# Minibinder design against a Flavobacteriaceae DUF5666 domain-containing protein

Target sequence: MRFYLLIPLVILVISSPLKQKLLNSRIESNPNKIIPAIIYNISITKNSDTCSFEFELNGNMTKSIKSPKTSLNNLKIGDTILIKVADNCKYMNKIHDLFPSQPGIQQ

Starting binder, 66 residues in three helices: SNMSDKDAERLMNEAISIIRDAKAEGASEDEIINLILEAINIIDRASKKSRKRLAEMLQELIEELQ

The site on the DUF5666 protein had a helical part and a part made of strands and loops. The helical part ran from the hydrophobic L5, L9, L12 and V13 to the more polar K19, Q20 and R26, with L23 among them. The other included strand residues Y40, K63, I65 and K66, and a loop carrying C89, K90 and Y91.

All structures and binding outcomes here were predicted by computer, and none came from an experiment. Each candidate was built on the template, meaning the best design up to that point, and was compared with it. The starting binder, which could not be placed reliably on the target, was the first template.

## The end of helix 1 and the middle of helix 2

The first candidate carried A22L in binder helix 1, where the alanine had no assignable contacts. For the binder in complex with the target, this was predicted to be an affinity-reducing change. The leucine variant also lacked a reliable placement, so no contact could explain the decline.

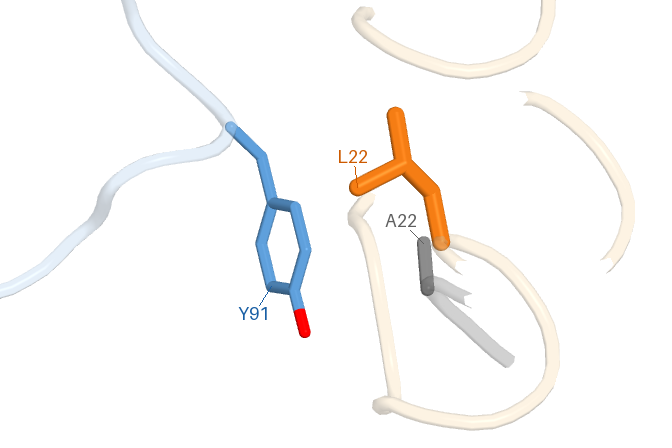
A22L near target Y91, with the old side chain in gray, the new one in orange and target residues in blue. Only one of the repeated predictions is pictured each time, with dashes for its possible hydrogen bonds; some don't hold up in repeat predictions, and the text doesn't count them.

R10Q and E25Y replaced two charged residues of helix 1, again with no known partners. The predicted consequence was weakened binding. The placement remained uncertain, and the two mutations could not be judged separately.

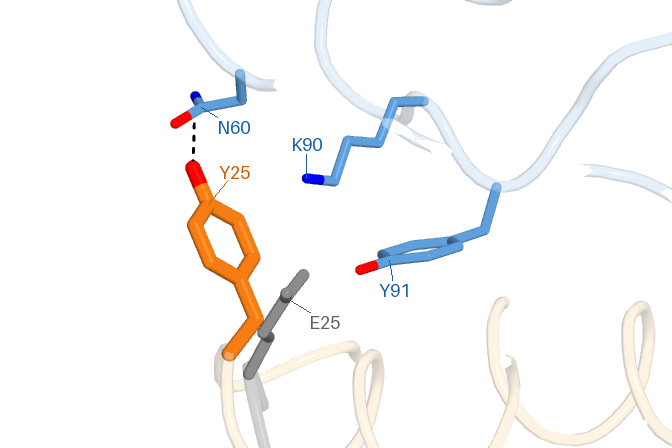
E25Y with target N60, K90 and Y91.

I36R exchanged a helix 2 isoleucine, its contacts likewise unknown, for a long, charged side chain. With I36R, the binder appeared in the prediction to bind more tightly, and it became the template. The complex now had a defined pose, although R36 made no consistent contact with the target. The benefit may have been indirect, with a charge in place of a hydrophobic group favoring one orientation of the binder.

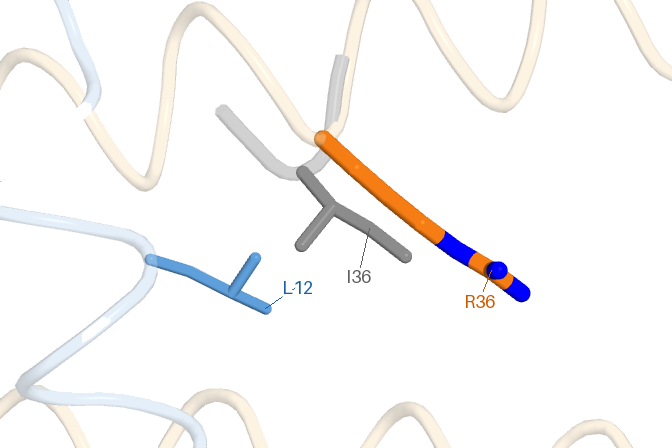
I36R beside target L12.

N34S came paired with A46L. Binder N34 had rested against target L23 and M92 and hydrogen-bonded to the backbone of target Y91, while A46, in a loop, had only grazed target N47. The computed expectation was that the pair weakened binding. The defined pose was lost. Serine may have been too short to reach target L23, though A46L could also have been responsible.

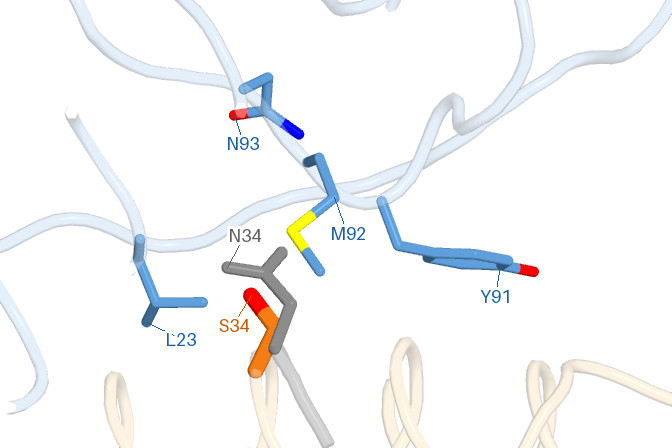
N34S with target L23, Y91, M92 and N93.

## The target's hydrophobic helix and the flanking sheet and loops

The next candidate combined I42L in helix 2 with A55M in helix 3. Binder I42 had lightly touched target I65 and S67, and A55 had sat against target L9. In this variant, the modelled interaction was greatly weakened. No dependable pose emerged. Both mutations kept hydrophobic character, so shape may have mattered, but the earlier contacts did not show which was at fault.

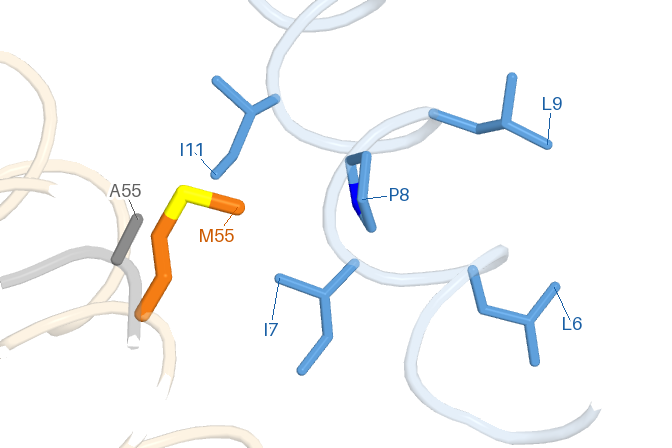
A55M with target L6, I7, P8, L9 and I11.

I40W and K52W introduced two tryptophans. Binder I40 had lain against target L12 and V13, whereas K52 in helix 3 had no lasting partner on the target. The pair was predicted to reduce affinity sharply, and the binder could no longer be placed. A large indole ring might have crowded the target helix at position 40, or the loss of a lysine might have altered the binder's surface.

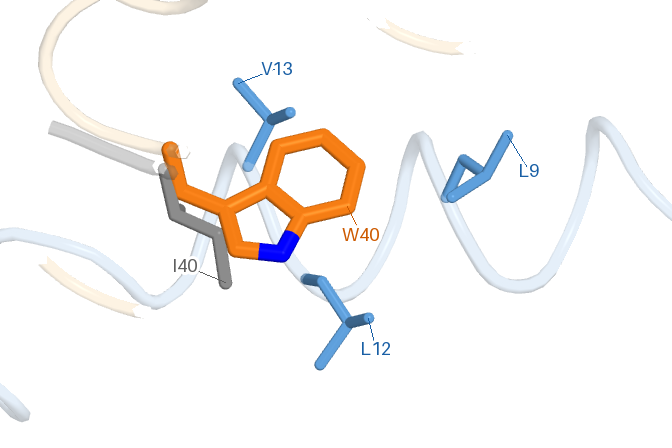
I40W against target L9, L12 and V13.

E25G was tried with E56Q. Binder E25 had formed a salt bridge with target K90 and a hydrogen bond to target Y91, while E56 had made no regular contact. The computed consequence was weaker binding, with an unresolved pose. Glycine could supply neither interaction and tends to destabilize helices, which made E25G the likelier cause, although it was not tested alone.

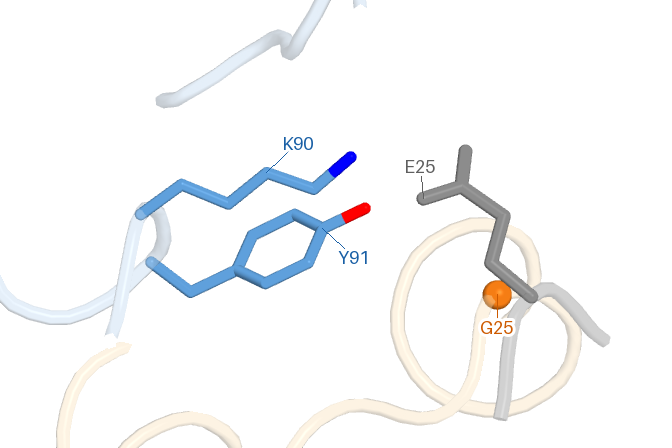
E25G with target K90 and Y91.

N34Q and R45K were conservative mutations in helix 2. Binder N34 had contacted target L23, M92 and the Y91 backbone. Binder R45 had lain along target S48, S67 and K69, with a hydrogen bond to the S67 backbone. With both mutations, the binder was predicted to bind much more tightly, and this candidate became the template.

Q34 kept target L23 and M92, K45 kept only target S48, and both original hydrogen bonds disappeared. The binder also moved: its L11 left target S43, but M3 met target T45, and D7 and R10 hydrogen-bonded to target S43 and N41, respectively. The gain plausibly came from this new seating, and neither mutation could be credited alone.

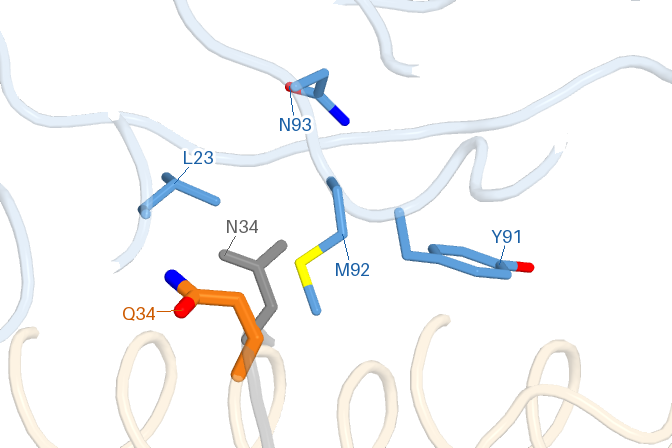
N34Q with target L23, Y91, M92 and N93.

L11Q placed a polar amide where a helix 1 leucine had touched target T50. In the L11Q variant, the predicted interaction was severely weakened. Q11 itself reached target S43, T50 and I65 and hydrogen-bonded to T50, but the binder shifted and lost the contacts just gained by M3, D7 and R10. A local hydrogen bond apparently did not repay the displacement of the binder's N-terminal end.

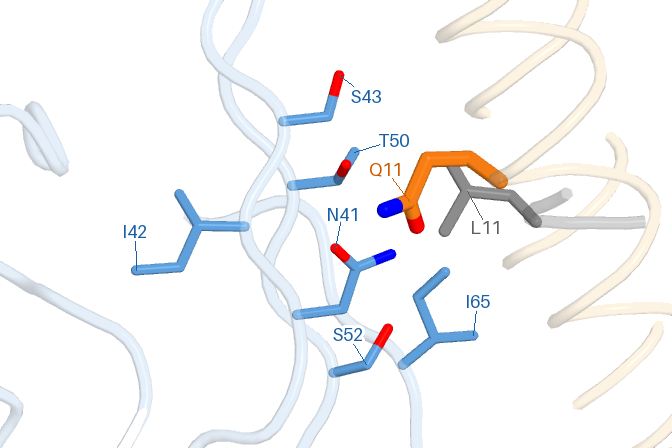
L11Q among target N41, I42, S43, T50, S52 and I65.

## Target K66 and the Y91 loop

E38D shortened a helix 2 glutamate that had leaned on target K66 and formed a salt bridge with it. This was computed to be an affinity-enhancing change, and it was carried into the template. D38 kept both interactions as the pose adjusted. Binder D30 gained target L23 and M92, and binder I33 gained L23, while binder R10, I18 and Q34 lost target N41, S64 and M92, respectively. The shorter acid may have drawn the start of helix 2 toward target L23.

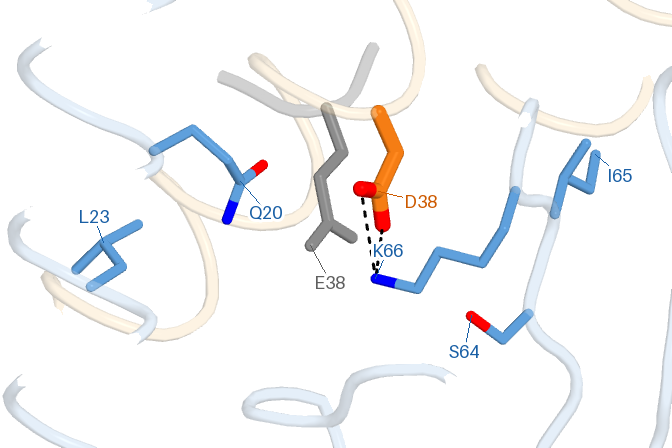
E38D with target Q20, L23, S64, I65 and K66.

E31D made the same substitution earlier in helix 2. Binder E31 had packed against target C89 and Y91 and hydrogen-bonded to the backbone of target K90 and Y91. The predicted consequence was much weaker binding. D31 still touched Y91, but gave up the backbone bonds and paired with target R26. As the binder moved, its D30 lost target R26 and L23 and its I18 lost target Y91, although its E14 gained a hydrogen bond to target S52. Glutamate's extra methylene was probably needed to reach the loop backbone.

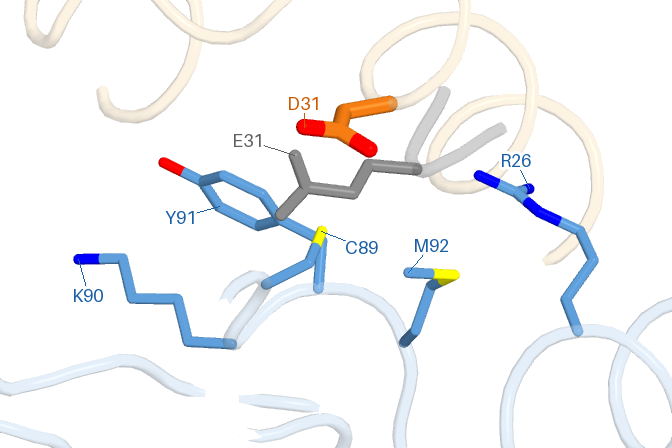
E31D with target R26, C89, K90, Y91 and M92.

I18Q was combined with A27V. Binder I18 had nestled among target K63, I65 and Y91, and the loop residue A27 had touched Y91. With this pair, the modelled binder held the target far less tightly. V27 retained Y91, but Q18 kept only K63. In the shifted pose, binder E14 lost target I65 and binder D30 lost target L23 and M92, while binder I40 picked up target I11. Loss of hydrophobic packing at position 18 was a plausible cause, though valine may have contributed.

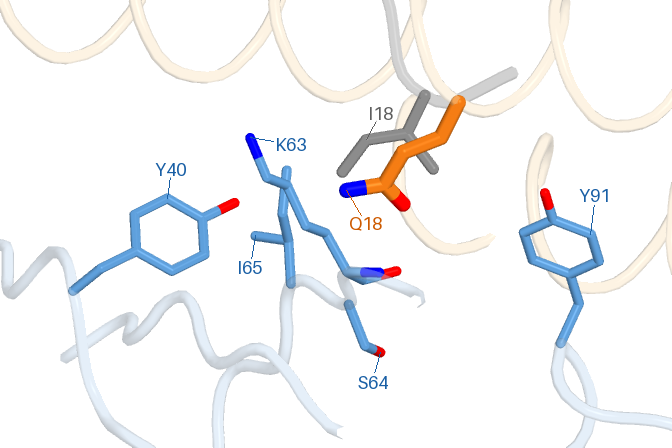
I18Q with target Y40, K63, S64, I65 and Y91.

Another candidate paired I18D with D38L, replacing the binder isoleucine that met target K63, I65 and Y91 and the aspartate that bridged to target K66. These mutations were expected, from the computation, to weaken binding greatly. No reliable pose remained. Either a charge in a largely hydrophobic niche or the missing salt bridge could have accounted for this.

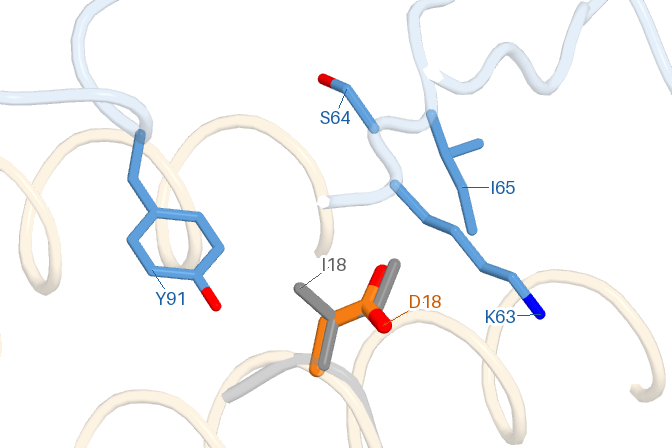
I18D laid onto the template's pose, with target K63, S64, I65 and Y91.

## The interface rim and the helix 2 face

A55F enlarged a helix 3 alanine that by now only brushed target L9. In the A55F variant, the predicted interaction was roughly preserved, and the template stayed as it was. F55 lay against target L6 and L9, binder I33 reached target K19, and binder N41 hydrogen-bonded to target S67. This edge seemed to have room for a ring without rewarding it.

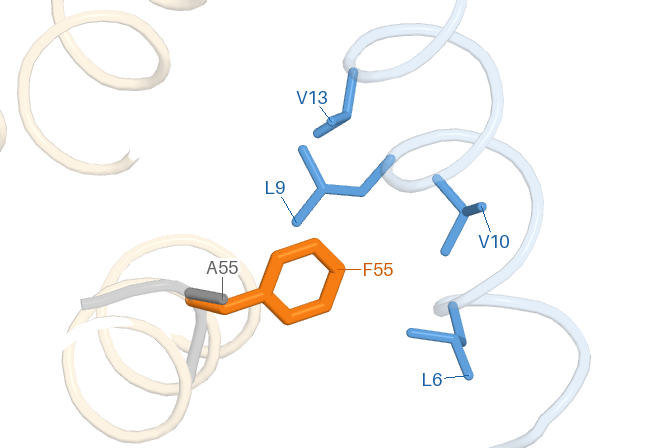
A55F with target L6, L9, V10 and V13.

D21P put proline into helix 1, where the aspartate had made only glancing contact with target Y91. The change was predicted to be about affinity-neutral and was not kept. P21 had no persistent target contact, and binder E14 gained a hydrogen bond to target S52. Proline usually strains a helix, so the tolerance was more surprising than the small role of this peripheral side chain.

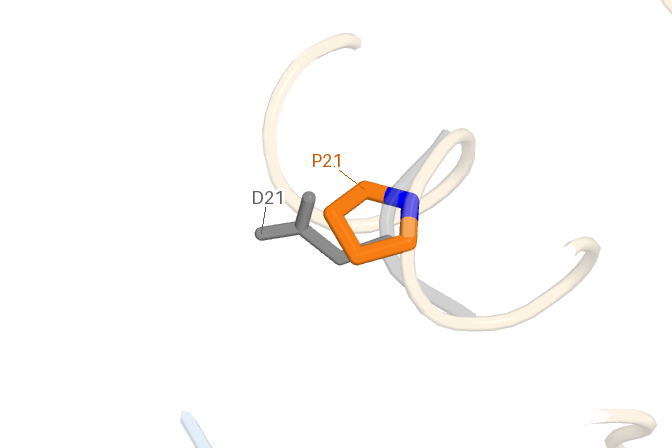
Close-up of D21P, with no target residue near enough to be drawn.

I40D was tested with Q66V. Binder I40 had covered target L9, L12 and V13, while the terminal Q66 had no stable contact. The modelled consequence was essentially preserved binding, and the template was retained. Neither new residue engaged the target steadily. Binder Q59 lost target L5, and binder E14 bonded to target S52. The I40 packing thus seemed less essential than it looked, unless Q66V compensated.

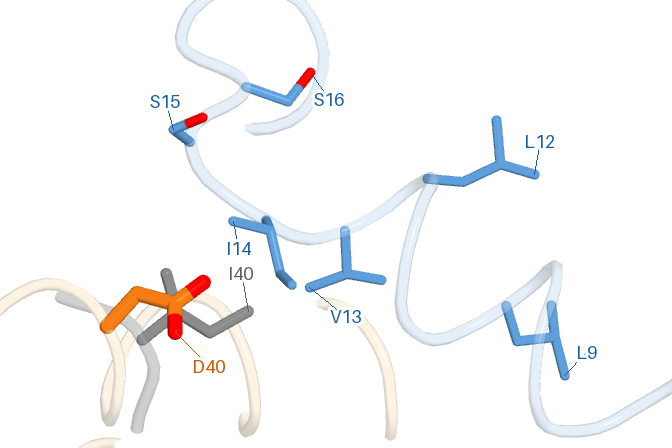
I40D with target L9, L12, V13, I14, S15 and S16.

E31A and I40P changed the binder glutamate that gripped the target's C89–Y91 loop and the isoleucine on target L9, L12 and V13. With both, the binder was predicted to bind far less tightly. A31 only skimmed target C89, Y91 and M92, and P40 kept just V13. Binder D30 lost target M92, binder Q34 lost a hydrogen bond to target Q20, and binder D38 no longer packed against target K66. Losing the loop hydrogen bonds would fit the E31D result, but proline could also have distorted helix 2.

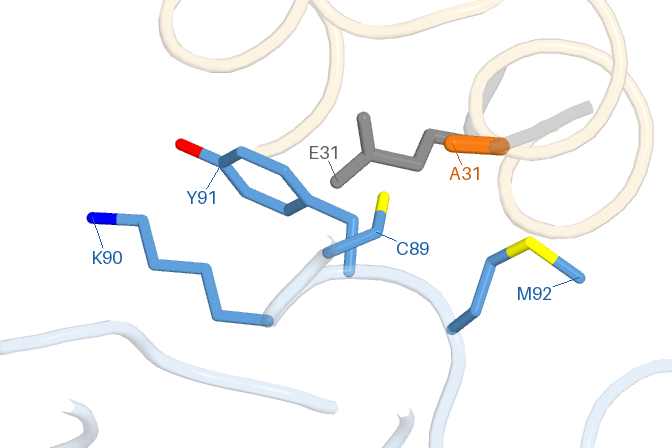
E31A with target C89, K90, Y91 and M92.

L37K charged a helix 2 position where leucine had fitted against target L12, S16, K19 and Q20. The computation suggested that it weakened binding markedly. K37 held no steady contact, and the binder shifted. Its D30 lost target L23 and M92, and its Q34 traded target Q20 for M92, while its E14 and I18 reached target S52 and S64, respectively. Lysine probably suited this spot poorly because it removed hydrophobic packing and brought a positive charge near target K19.

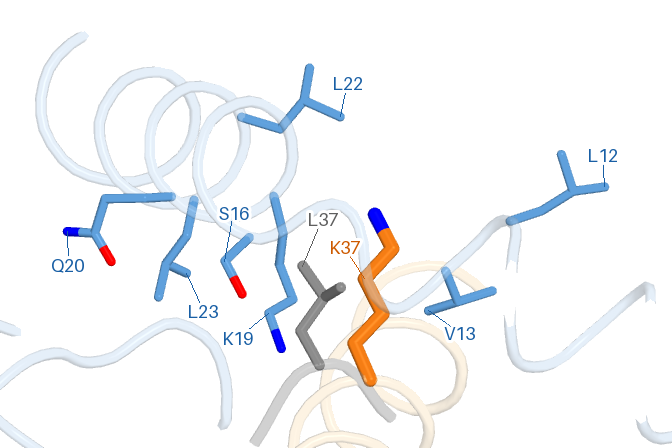
L37K with target L12, V13, S16, K19, Q20, L22 and L23.

## What the predictions favored at this site

The best design carried N34Q, I36R, E38D and R45K, all in helix 2. It had a confidently modelled interface and was predicted to bind far better than the starting binder.

Final sequence: SNMSDKDAERLMNEAISIIRDAKAEGASEDEIIQLRLDAINIIDKASKKSRKRLAEMLQELIEELQ

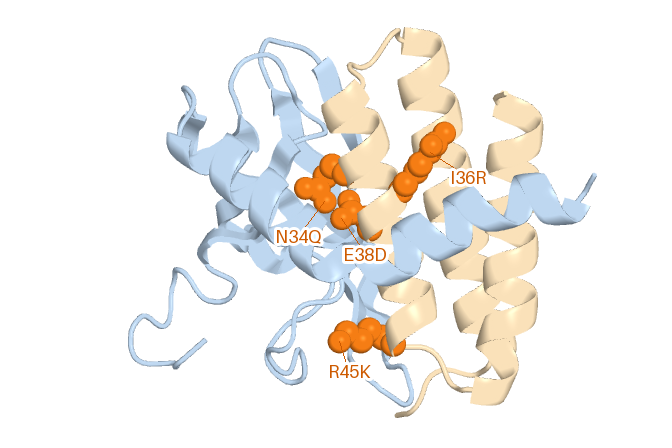
The final complex, with the target in pale blue, the binder in pale orange and the side chains that differ from the start as orange spheres.

The predictions favored hydrophobic side chains at binder L37, against the target helix, and L11, against target T50 and I65. Paired mutations suggested the same for binder I18, between target I65 and Y91. Binder A22, A27 and L35 added further packing around that tyrosine.

Acids were favored at a particular length: glutamate at binder position 31 for the target's K90–Y91 backbone, and aspartate at 38 for target K66. Binder E25 and D30 supplied further salt bridges, to target K90 and R26. Binder Q34 and K45 were supported as a pair, and R36, which finally rested on target L12, was preferred over isoleucine.

The models argued against shortening binder E31, making L11 polar or charging L37, and less directly against a polar residue at 18. Binder positions 21, 40 and 55 accepted some substitutions without predicted gain. Overall, the favored side chains were those that kept the binder seated against the target's helix, sheet and Y91 loop together.